# Nanobody variants against a Polynucleobacter cupin

The target is a cupin from Polynucleobacter, and the sequence used may be one domain of the protein. The site covers a β-strand and the loop leading into it, parts of nearby strands, and one face of the N-terminal helix.

Target sequence: MNTTQFIELLQQEGYPDPVEVRQTPNGSLGEHTHPFTVKALVIDGSIDITIQGNRKTYSIGDVFQLEFEEPHSESYGATGVIYLASRNH

Starting binder, a 122-residue nanobody (VHH): EVQVVESGGGLVQPGGSLRLSCAASGFSFSGYTATIGWYRQAPGNQHERVAIIFARGITYYPDSVKGRFTISRDNAKNTGYLQMNSLKSEDTAVYYCATTIVDASGNETGYWGQGTQVTVSS

The two are predicted to dock like this:
Amino acid sequence: MNTTQFIELLQQEGYPDPVEVRQTPNGSLGEHTHPFTVKALVIDGSIDITIQGNRKTYSIGDVFQLEFEEPHSESYGATGVIYLASRNH
Amino acid sequence: EVQVVESGGGLVQPGGSLRLSCAASGFSFSGYTATIGWYRQAPGNQHERVAIIFARGITYYPDSVKGRFTISRDNAKNTGYLQMNSLKSEDTAVYYCATTIVDASGNETGYWGQGTQVTVSS
């Protein structure tokens, strides 16, 4: 999915316009939650998201989604990650 | 205190051009991941996204302005720009700049200016 397709998808689903997020090479965040839903498009690098012990890797062009207060952990690839995130409260 | 101020609006004839500026203060574009968006609202309408530029320089335009409007940023001046060409009467609106920063902890903060009027009339 490219950036244009992603922004149009967000609009169709009633999500706000996305913002750019960057995370450091080889960085991580332990298990946590957010008081919002997330839909995000990876535009550079990679991110691993672990939910209930199930780890998935998202690379350039992949979309990931986190539900309201969904427990998850994150780790970032050797070059970090850049993604466009929409957060719906 | 972070502030965002729009400027460059005015009255212009159809087919004319204007350049809007979005000056940010209280943070540095070079020090944060900043996303700059331009939005507009005409009387009786909802806000319409006009352009977005991400920190990497990737841009988005809706079909209504694609090819006529160009968003850009100058991180050294903490300023975003919207170049508007081939203006039409339907472009008449208050134009708002929105700047969203994301800190190292992933916290998102959005800042909106108070708007600048653009009027396209013969």
């Amino acid at each position: 999915m490219n950036t244009t397709q992603f922004i149009e998808l967000l609009q169709q689903e009633g999500y706000p316009d996305p913002v750019e997020v960057r995370q450091t090479p080889n960085g991580s965040l332990g298990e946590h939650t957010h008081p919002f839903t997330v839909k995000a498009l990876v535009i550079d690098g990679s991110i691993d998201i672990t939910i209930q012990g199930n780890r998935k890797t998202y690379s350039i062009g992949d979309v990931f989604q986190l539900e309201f207060e969904e427990p998850h952990s994150e780790s970032y690839g050797a070059t970090g990650v850049i993604y466009l995130a929409s957060r719906n409260h | 205190e972070v502030q965002v101020v729009e400027s460059g609006g005015g009255l212009v004839q159809p087919g004319g051009s204007l350049r809007l500026s979005c000056a940010a203060s209280g943070f540095s574009f070079s020090g944060y991941t900043a996303t700059i968006g331009w939005y507009r609202q005409a009387p009786g309408n909802q806000h319409e996204r006009v352009a977005i530029i991400f920190a990497r320089g990737i841009t988005y335009y809706p079909d209504s302005v694609k090819g006529r409007f160009t968003i850009s940023r100058d991180n050294a001046k903490n300023t975003g720009y919207l170049q508007m060409n081939s203006l039409k009467s339907e472009d008449t609106a208050v134009y708002y700049c929105a700047t969203t920063i994301v800190d190292a902890s992933g916290n998102e903060t959005g800042y909106w200016g108070q708007g600048t009027q653009v009027t396209v009339s013969s």

All structures and binding effects described here are computed, and none is measured. Numbering runs sequentially along each chain and does not follow an antibody scheme.

In the starting model, the binder's CDR1 lies against target Val19 and Glu20, and CDR2 stretches from Glu20 to the helix. CDR3 meets target Val19, Val21 and Arg87, while framework residues surround target Asp17. Each design applies one or two swaps to the reference, meaning the best binder so far, and is compared with it. The starting binder is the first reference.

1. The Phe54Arg variant is predicted to bind the target far worse. In the reference, this CDR2 ring rests against target Ile7, Pro18, Glu20 and Leu84, where helix and strands meet. With arginine, the binder cannot be placed reliably on the target. The likely reason is that a flexible, charged side chain is a poor substitute for an aromatic ring on a mostly nonpolar patch.

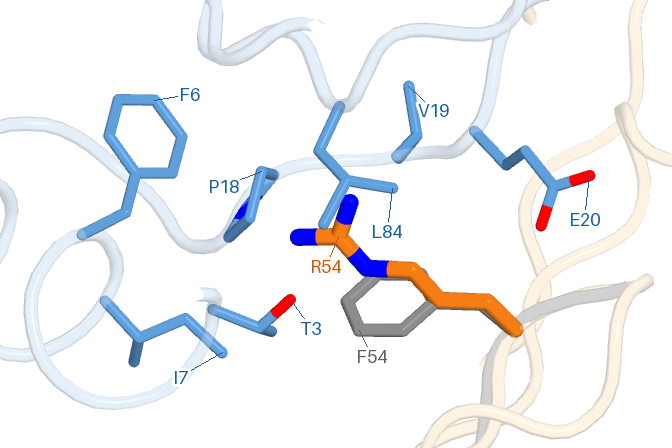
Phe54Arg laid onto the reference pose, with the old side chain gray, the new one orange and target residues, including Ile7, Pro18, Glu20 and Leu84, blue. Dashes in these pictures mark polar contacts in a single prediction; the description keeps to bonds found in a majority of the models.

2. What Thr33Ile does to predicted binding is weaken it sharply. Thr33 in CDR1 sits against target Glu20, and the variant has no dependable bound arrangement. Isoleucine keeps the branched shape but adds bulk and loses the hydroxyl, which may be unwelcome beside an acidic residue.

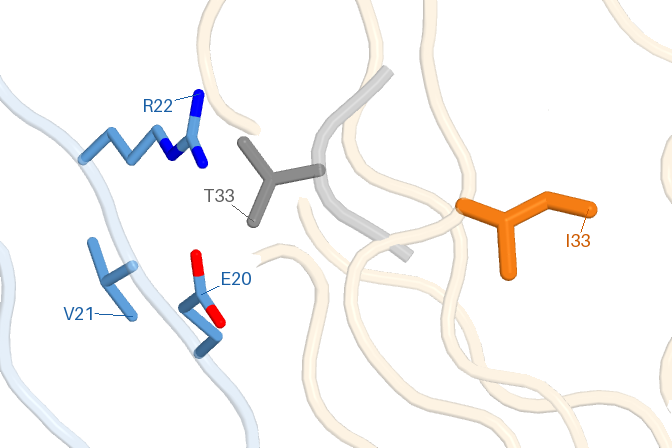
Thr33Ile laid onto the reference pose, with target Glu20, Val21 and Arg22.

3. The model's result for Asn107Val is essentially unaltered binding. This CDR3 position only grazes target Arg87, whether it holds a polar amide or a small hydrophobic group, so its chemistry probably matters little to the interface. The swap is not kept.

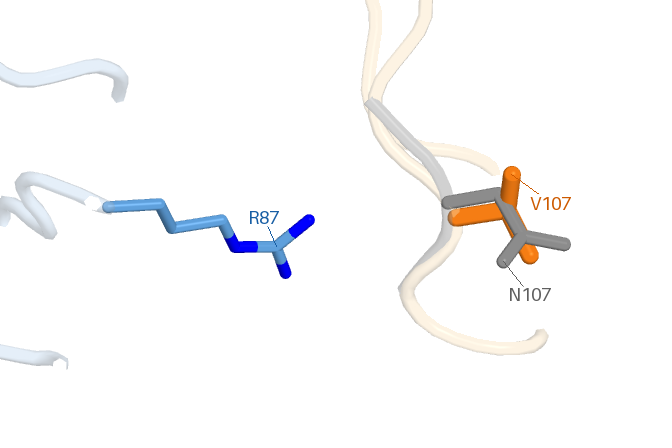
Asn107Val with target Arg87.

4. The expectation is that Arg56Asn and Gly106Gln together strengthen binding. In CDR2, Asn56 gives up arginine's salt bridge to target Asp44 and its contact with target Ile82. It keeps the backbone hydrogen bond to target Glu20 and now also lies against that residue. In CDR3, Gln106 keeps the backbone hydrogen bond to target Arg87 and reaches target Leu29 with a side chain that glycine lacks. Either new contact could account for the gain, and the pair does not separate them. Both swaps carry forward in the new reference.

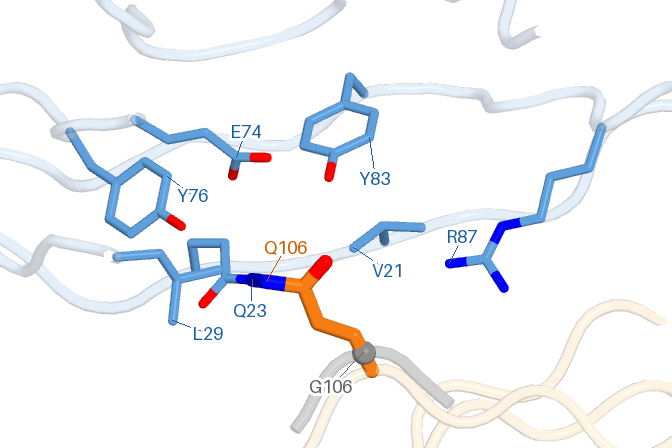
Gly106Gln with target residues including Leu29, Glu74, Tyr83 and Arg87.

5. With Ala55Asn and Asn56Trp, the binder is predicted to bind less readily. Position 55 in CDR2 retains its backbone hydrogen bond to target Glu20. Next to it, Trp56 touches target Ile82 but loses both the backbone bond and the packing that Asn56 has with Glu20. The bulky ring may pull the loop away from the strand, although Asn55 could share the cost. Neither swap is kept.

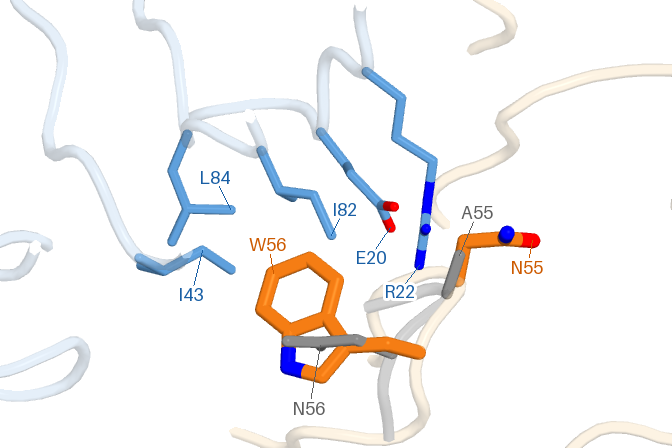
Ala55Asn and Asn56Trp with target Glu20, Arg22, Ile43, Ile82 and Leu84.

6. The Tyr60Leu variant binds far worse in the model. Tyr60 in CDR2 spreads across Thr4, Ile7 and Glu8 of the target helix, and with leucine no convincing complex emerges. Hydrophobic character alone seems insufficient here. The helix face may need the reach and flat surface of the ring, or its polar tip.

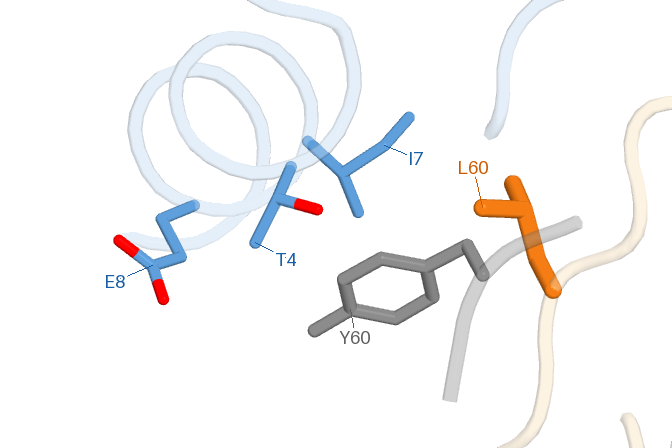
Tyr60Leu with target Thr4, Ile7 and Glu8.

7. The computed effect of Thr35Val is to weaken binding. Thr35 in CDR1 touches target Val19 and hydrogen-bonds to the backbone of target Glu20. Valine contacts both residues, but it has a methyl in place of the hydroxyl and cannot make that bond. Because the two side chains are so close in size and shape, the lost hydrogen bond is the likeliest cause. The reference keeps threonine.

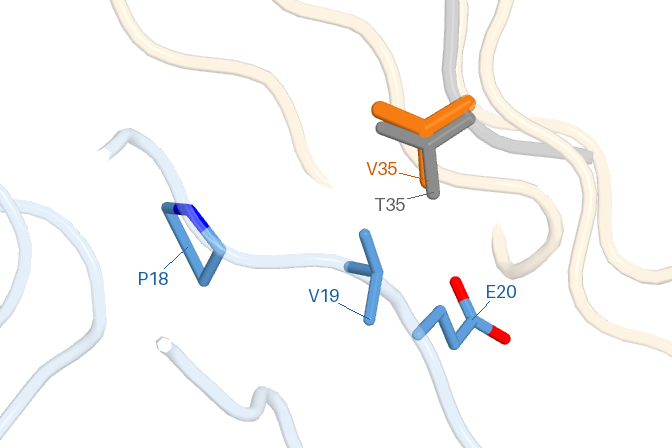
Thr35Val with target Pro18, Val19 and Glu20.

8. For Ile58Val, the model gives impaired binding. This CDR2 residue meets Thr3 of the target helix both before and after the swap, so the contacts do not explain the drop. Valine is one carbon smaller and may simply fit less snugly. Isoleucine stays.

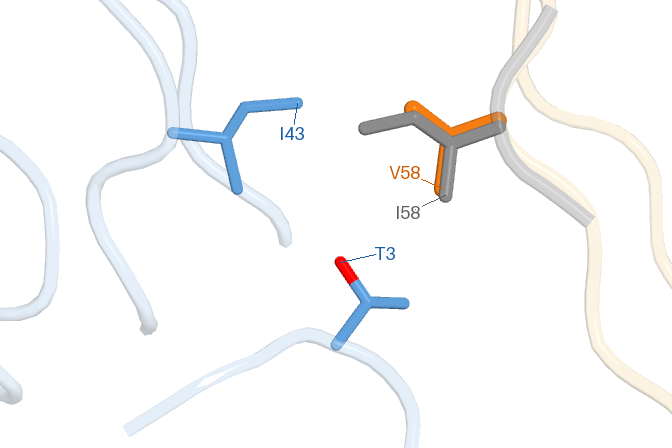
Ile58Val with target Thr3 and Ile43.

9. Thr35Ile is expected to weaken binding greatly. Like valine, isoleucine lacks the hydroxyl that bonds to the backbone of target Glu20, and this time the binder finds no settled position. The extra carbon plausibly crowds the strand around target Val19, adding a steric cost to the missing bond.

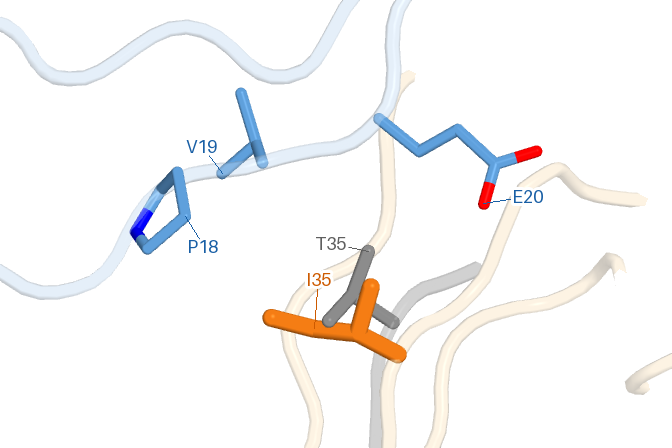
Thr35Ile with target Pro18, Val19 and Glu20.

10. Carrying Thr35His and Ala55Asn, the modelled binder engages the target far less readily. In the reference, both positions hydrogen-bond to target Glu20, while the variant's placement is too uncertain to assign contacts. A histidine ring may be too large for the space threonine occupies. However, Ala55Asn also appears in the weaker design 5 and is not tested alone, so the loss cannot be pinned on either swap.

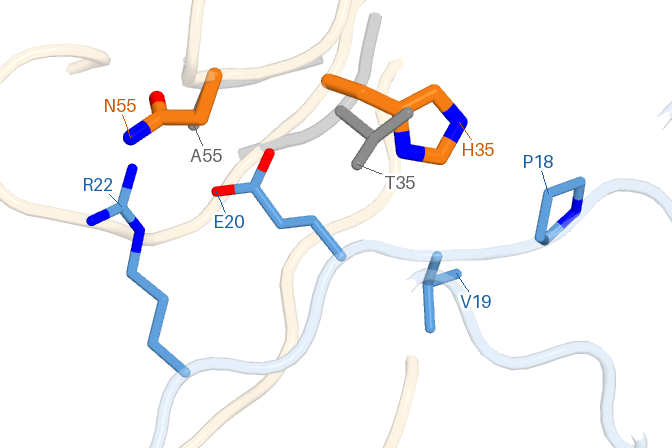
Thr35His and Ala55Asn with target Pro18, Val19, Glu20 and Arg22.

11. The variant with Phe54Met and Tyr60Val is predicted to bind far worse. It removes two CDR2 rings that share target Ile7 and between them cover much of the helix face and the adjoining patch. Both replacements are hydrophobic, yet no reliable complex results. This fits a need for aromatic shape, as designs 1 and 6 suggest, though each swap's share is unknown.

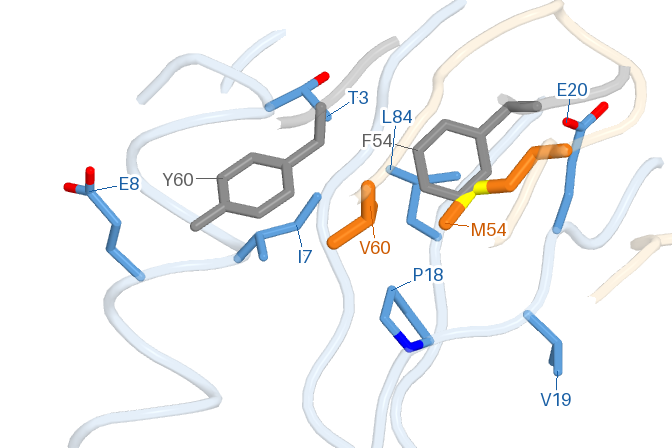
Phe54Met and Tyr60Val with target residues including Ile7, Glu8, Pro18 and Leu84.

12. What Thr33Asp and Thr35Ile do to computed binding is weaken it severely. In the current reference, binder Thr33 lies against target Glu20 and Arg22, and binder Thr35 bonds to the strand's backbone. The variant has no well-defined position on the target. Aspartate could be repelled by Glu20 or attracted by Arg22, but Thr35Ile alone already causes a large loss, so this design says little about position 33.

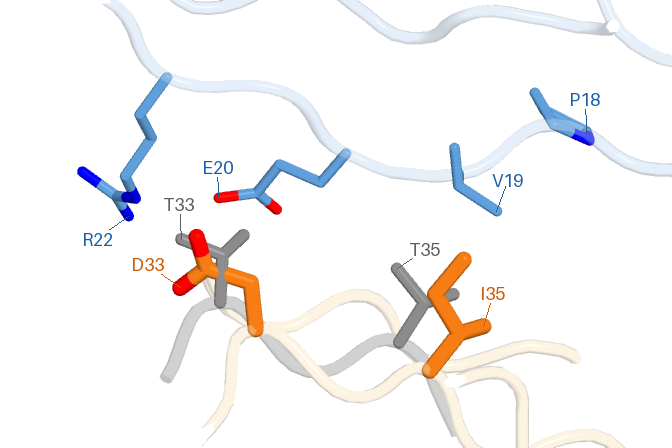
Thr33Asp and Thr35Ile with target Pro18, Val19, Glu20 and Arg22.

13. The prediction for Thr35Asn with Phe54Tyr is heavily impaired binding. Asparagine is still polar and tyrosine still aromatic, but the model cannot seat this binder with any certainty. The amide may have the wrong geometry for threonine's bond to the target Glu20 backbone, and tyrosine may push a hydroxyl into the nonpolar patch around target Ile7 and Leu84. Either or both could be responsible. Design 4 remains the reference.

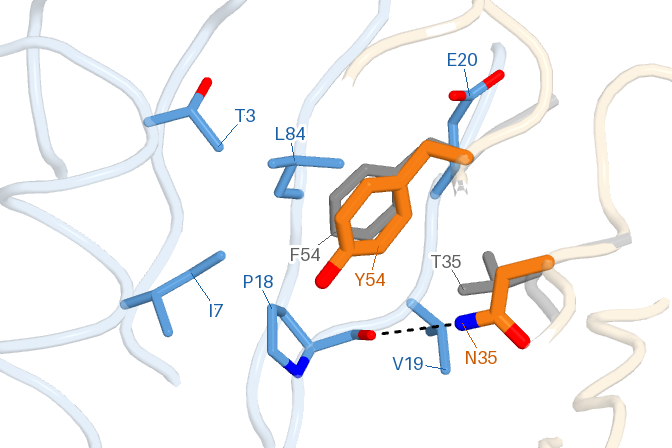
Thr35Asn and Phe54Tyr with target residues including Ile7, Val19, Glu20 and Leu84.

14. The expectation is that Glu108Met strengthens binding. In the reference, Glu108 in CDR3 forms a salt bridge with target Arg87. Methionine gives up the charge pair and instead lies against both target Val19 and Arg87. Salt bridges near solvent often contribute little, so covering the valine and the hydrocarbon stem of the arginine is plausibly worth more. The swap carries forward in the new reference.

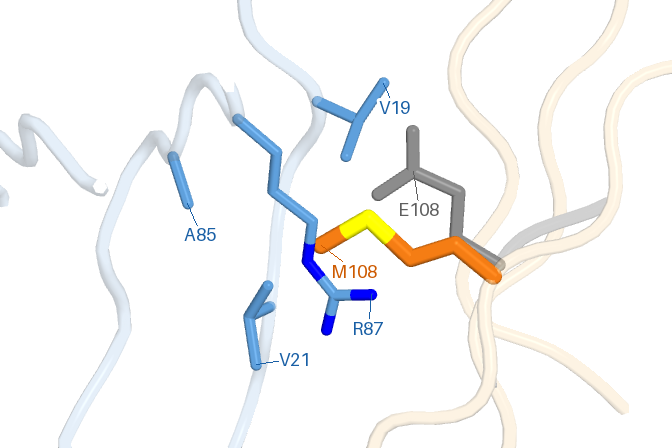
Glu108Met with target Val19, Val21, Ala85 and Arg87.

15. With Ile58Ser and Thr100Trp, the binder is computed to bind less readily. Ser58 in CDR2 no longer holds a consistent contact with target Thr3. Trp100 in CDR3 touches target Val19, as threonine does, and gains no new partner for its size. The lost helix contact agrees with the sensitivity of position 58 in design 8, but the tryptophan may also contribute. Neither swap is kept.

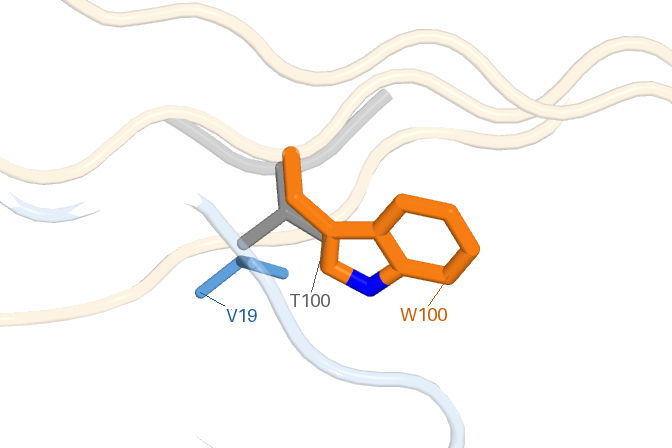
Thr100Trp with target Val19.

16. The Asn56Ser variant is predicted to bind the target better. Serine preserves the backbone hydrogen bond from CDR2 to target Glu20 and replaces asparagine's packing against that residue with a further hydrogen bond. Its short side chain probably puts a hydroxyl at a suitable distance, with little flexibility to lose on binding. The swap is kept.

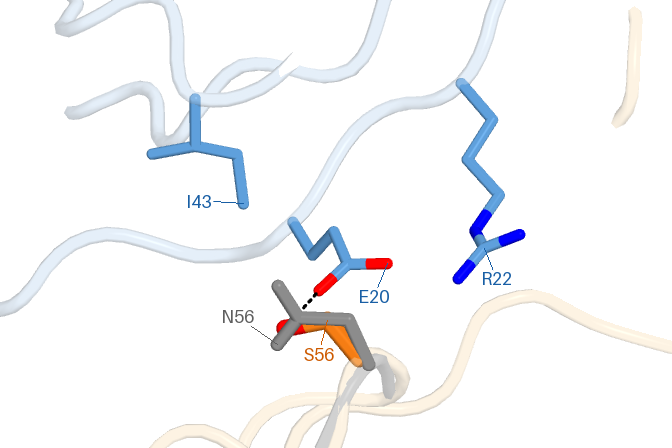
Asn56Ser with target Glu20, Arg22 and Ile43.

Design 16 is the best of the series. It differs from the start by Arg56Ser, Gly106Gln and Glu108Met, its predicted binding is far better, and its interface is modelled with confidence.

Final sequence: EVQVVESGGGLVQPGGSLRLSCAASGFSFSGYTATIGWYRQAPGNQHERVAIIFASGITYYPDSVKGRFTISRDNAKNTGYLQMNSLKSEDTAVYYCATTIVDASQNMTGYWGQGTQVTVSS

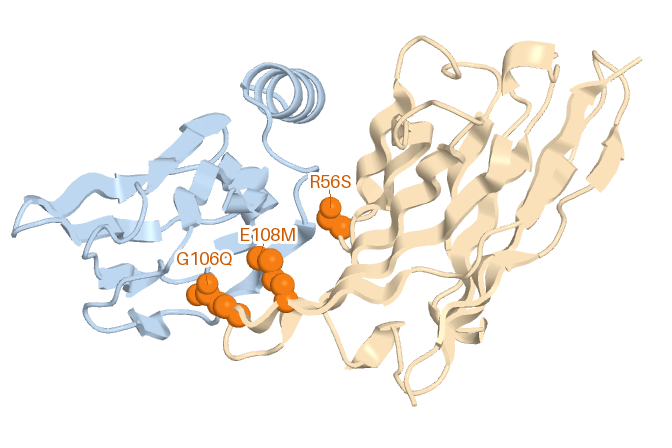
The final complex, with the target pale blue, the binder pale orange and the side chains that differ from the start as orange spheres.

The predictions favor a binder that hydrogen-bonds to the target strand at Glu20 through small residues. Binder Thr35 supplies a hydroxyl to the target backbone, Ala55 and Ser56 bond through their own backbones, and Ser56 adds another bond. Binder Thr33 lies alongside, against target Glu20 and Arg22. Toward the helix, the favored residues are larger: the rings of binder Phe54 and Tyr60 around target Ile7, and binder Ile58 against target Thr3.

In CDR3, the predictions favor methionine over glutamate at 108, against target Val19 and Arg87, while position 107 accepts asparagine or valine. Binder Gln106 hydrogen-bonds to target Glu74 and Tyr83 in the final model and keeps its backbone bond to Arg87, though its own contribution is not isolated. Framework Tyr39, Arg49 and Ile52 contact target Asp17, and binder Val102 meets target Val21, but none of these is varied.

The swaps to avoid, on these predictions, are those that replace the hydroxyl at binder position 33 or 35 with branched hydrocarbon, remove the ring at 54 or 60, or shorten the side chain at 58. Tryptophan at 56 or 100 and tyrosine at 54 appear only in paired swaps with weaker predicted binding, so they warrant caution on less direct evidence.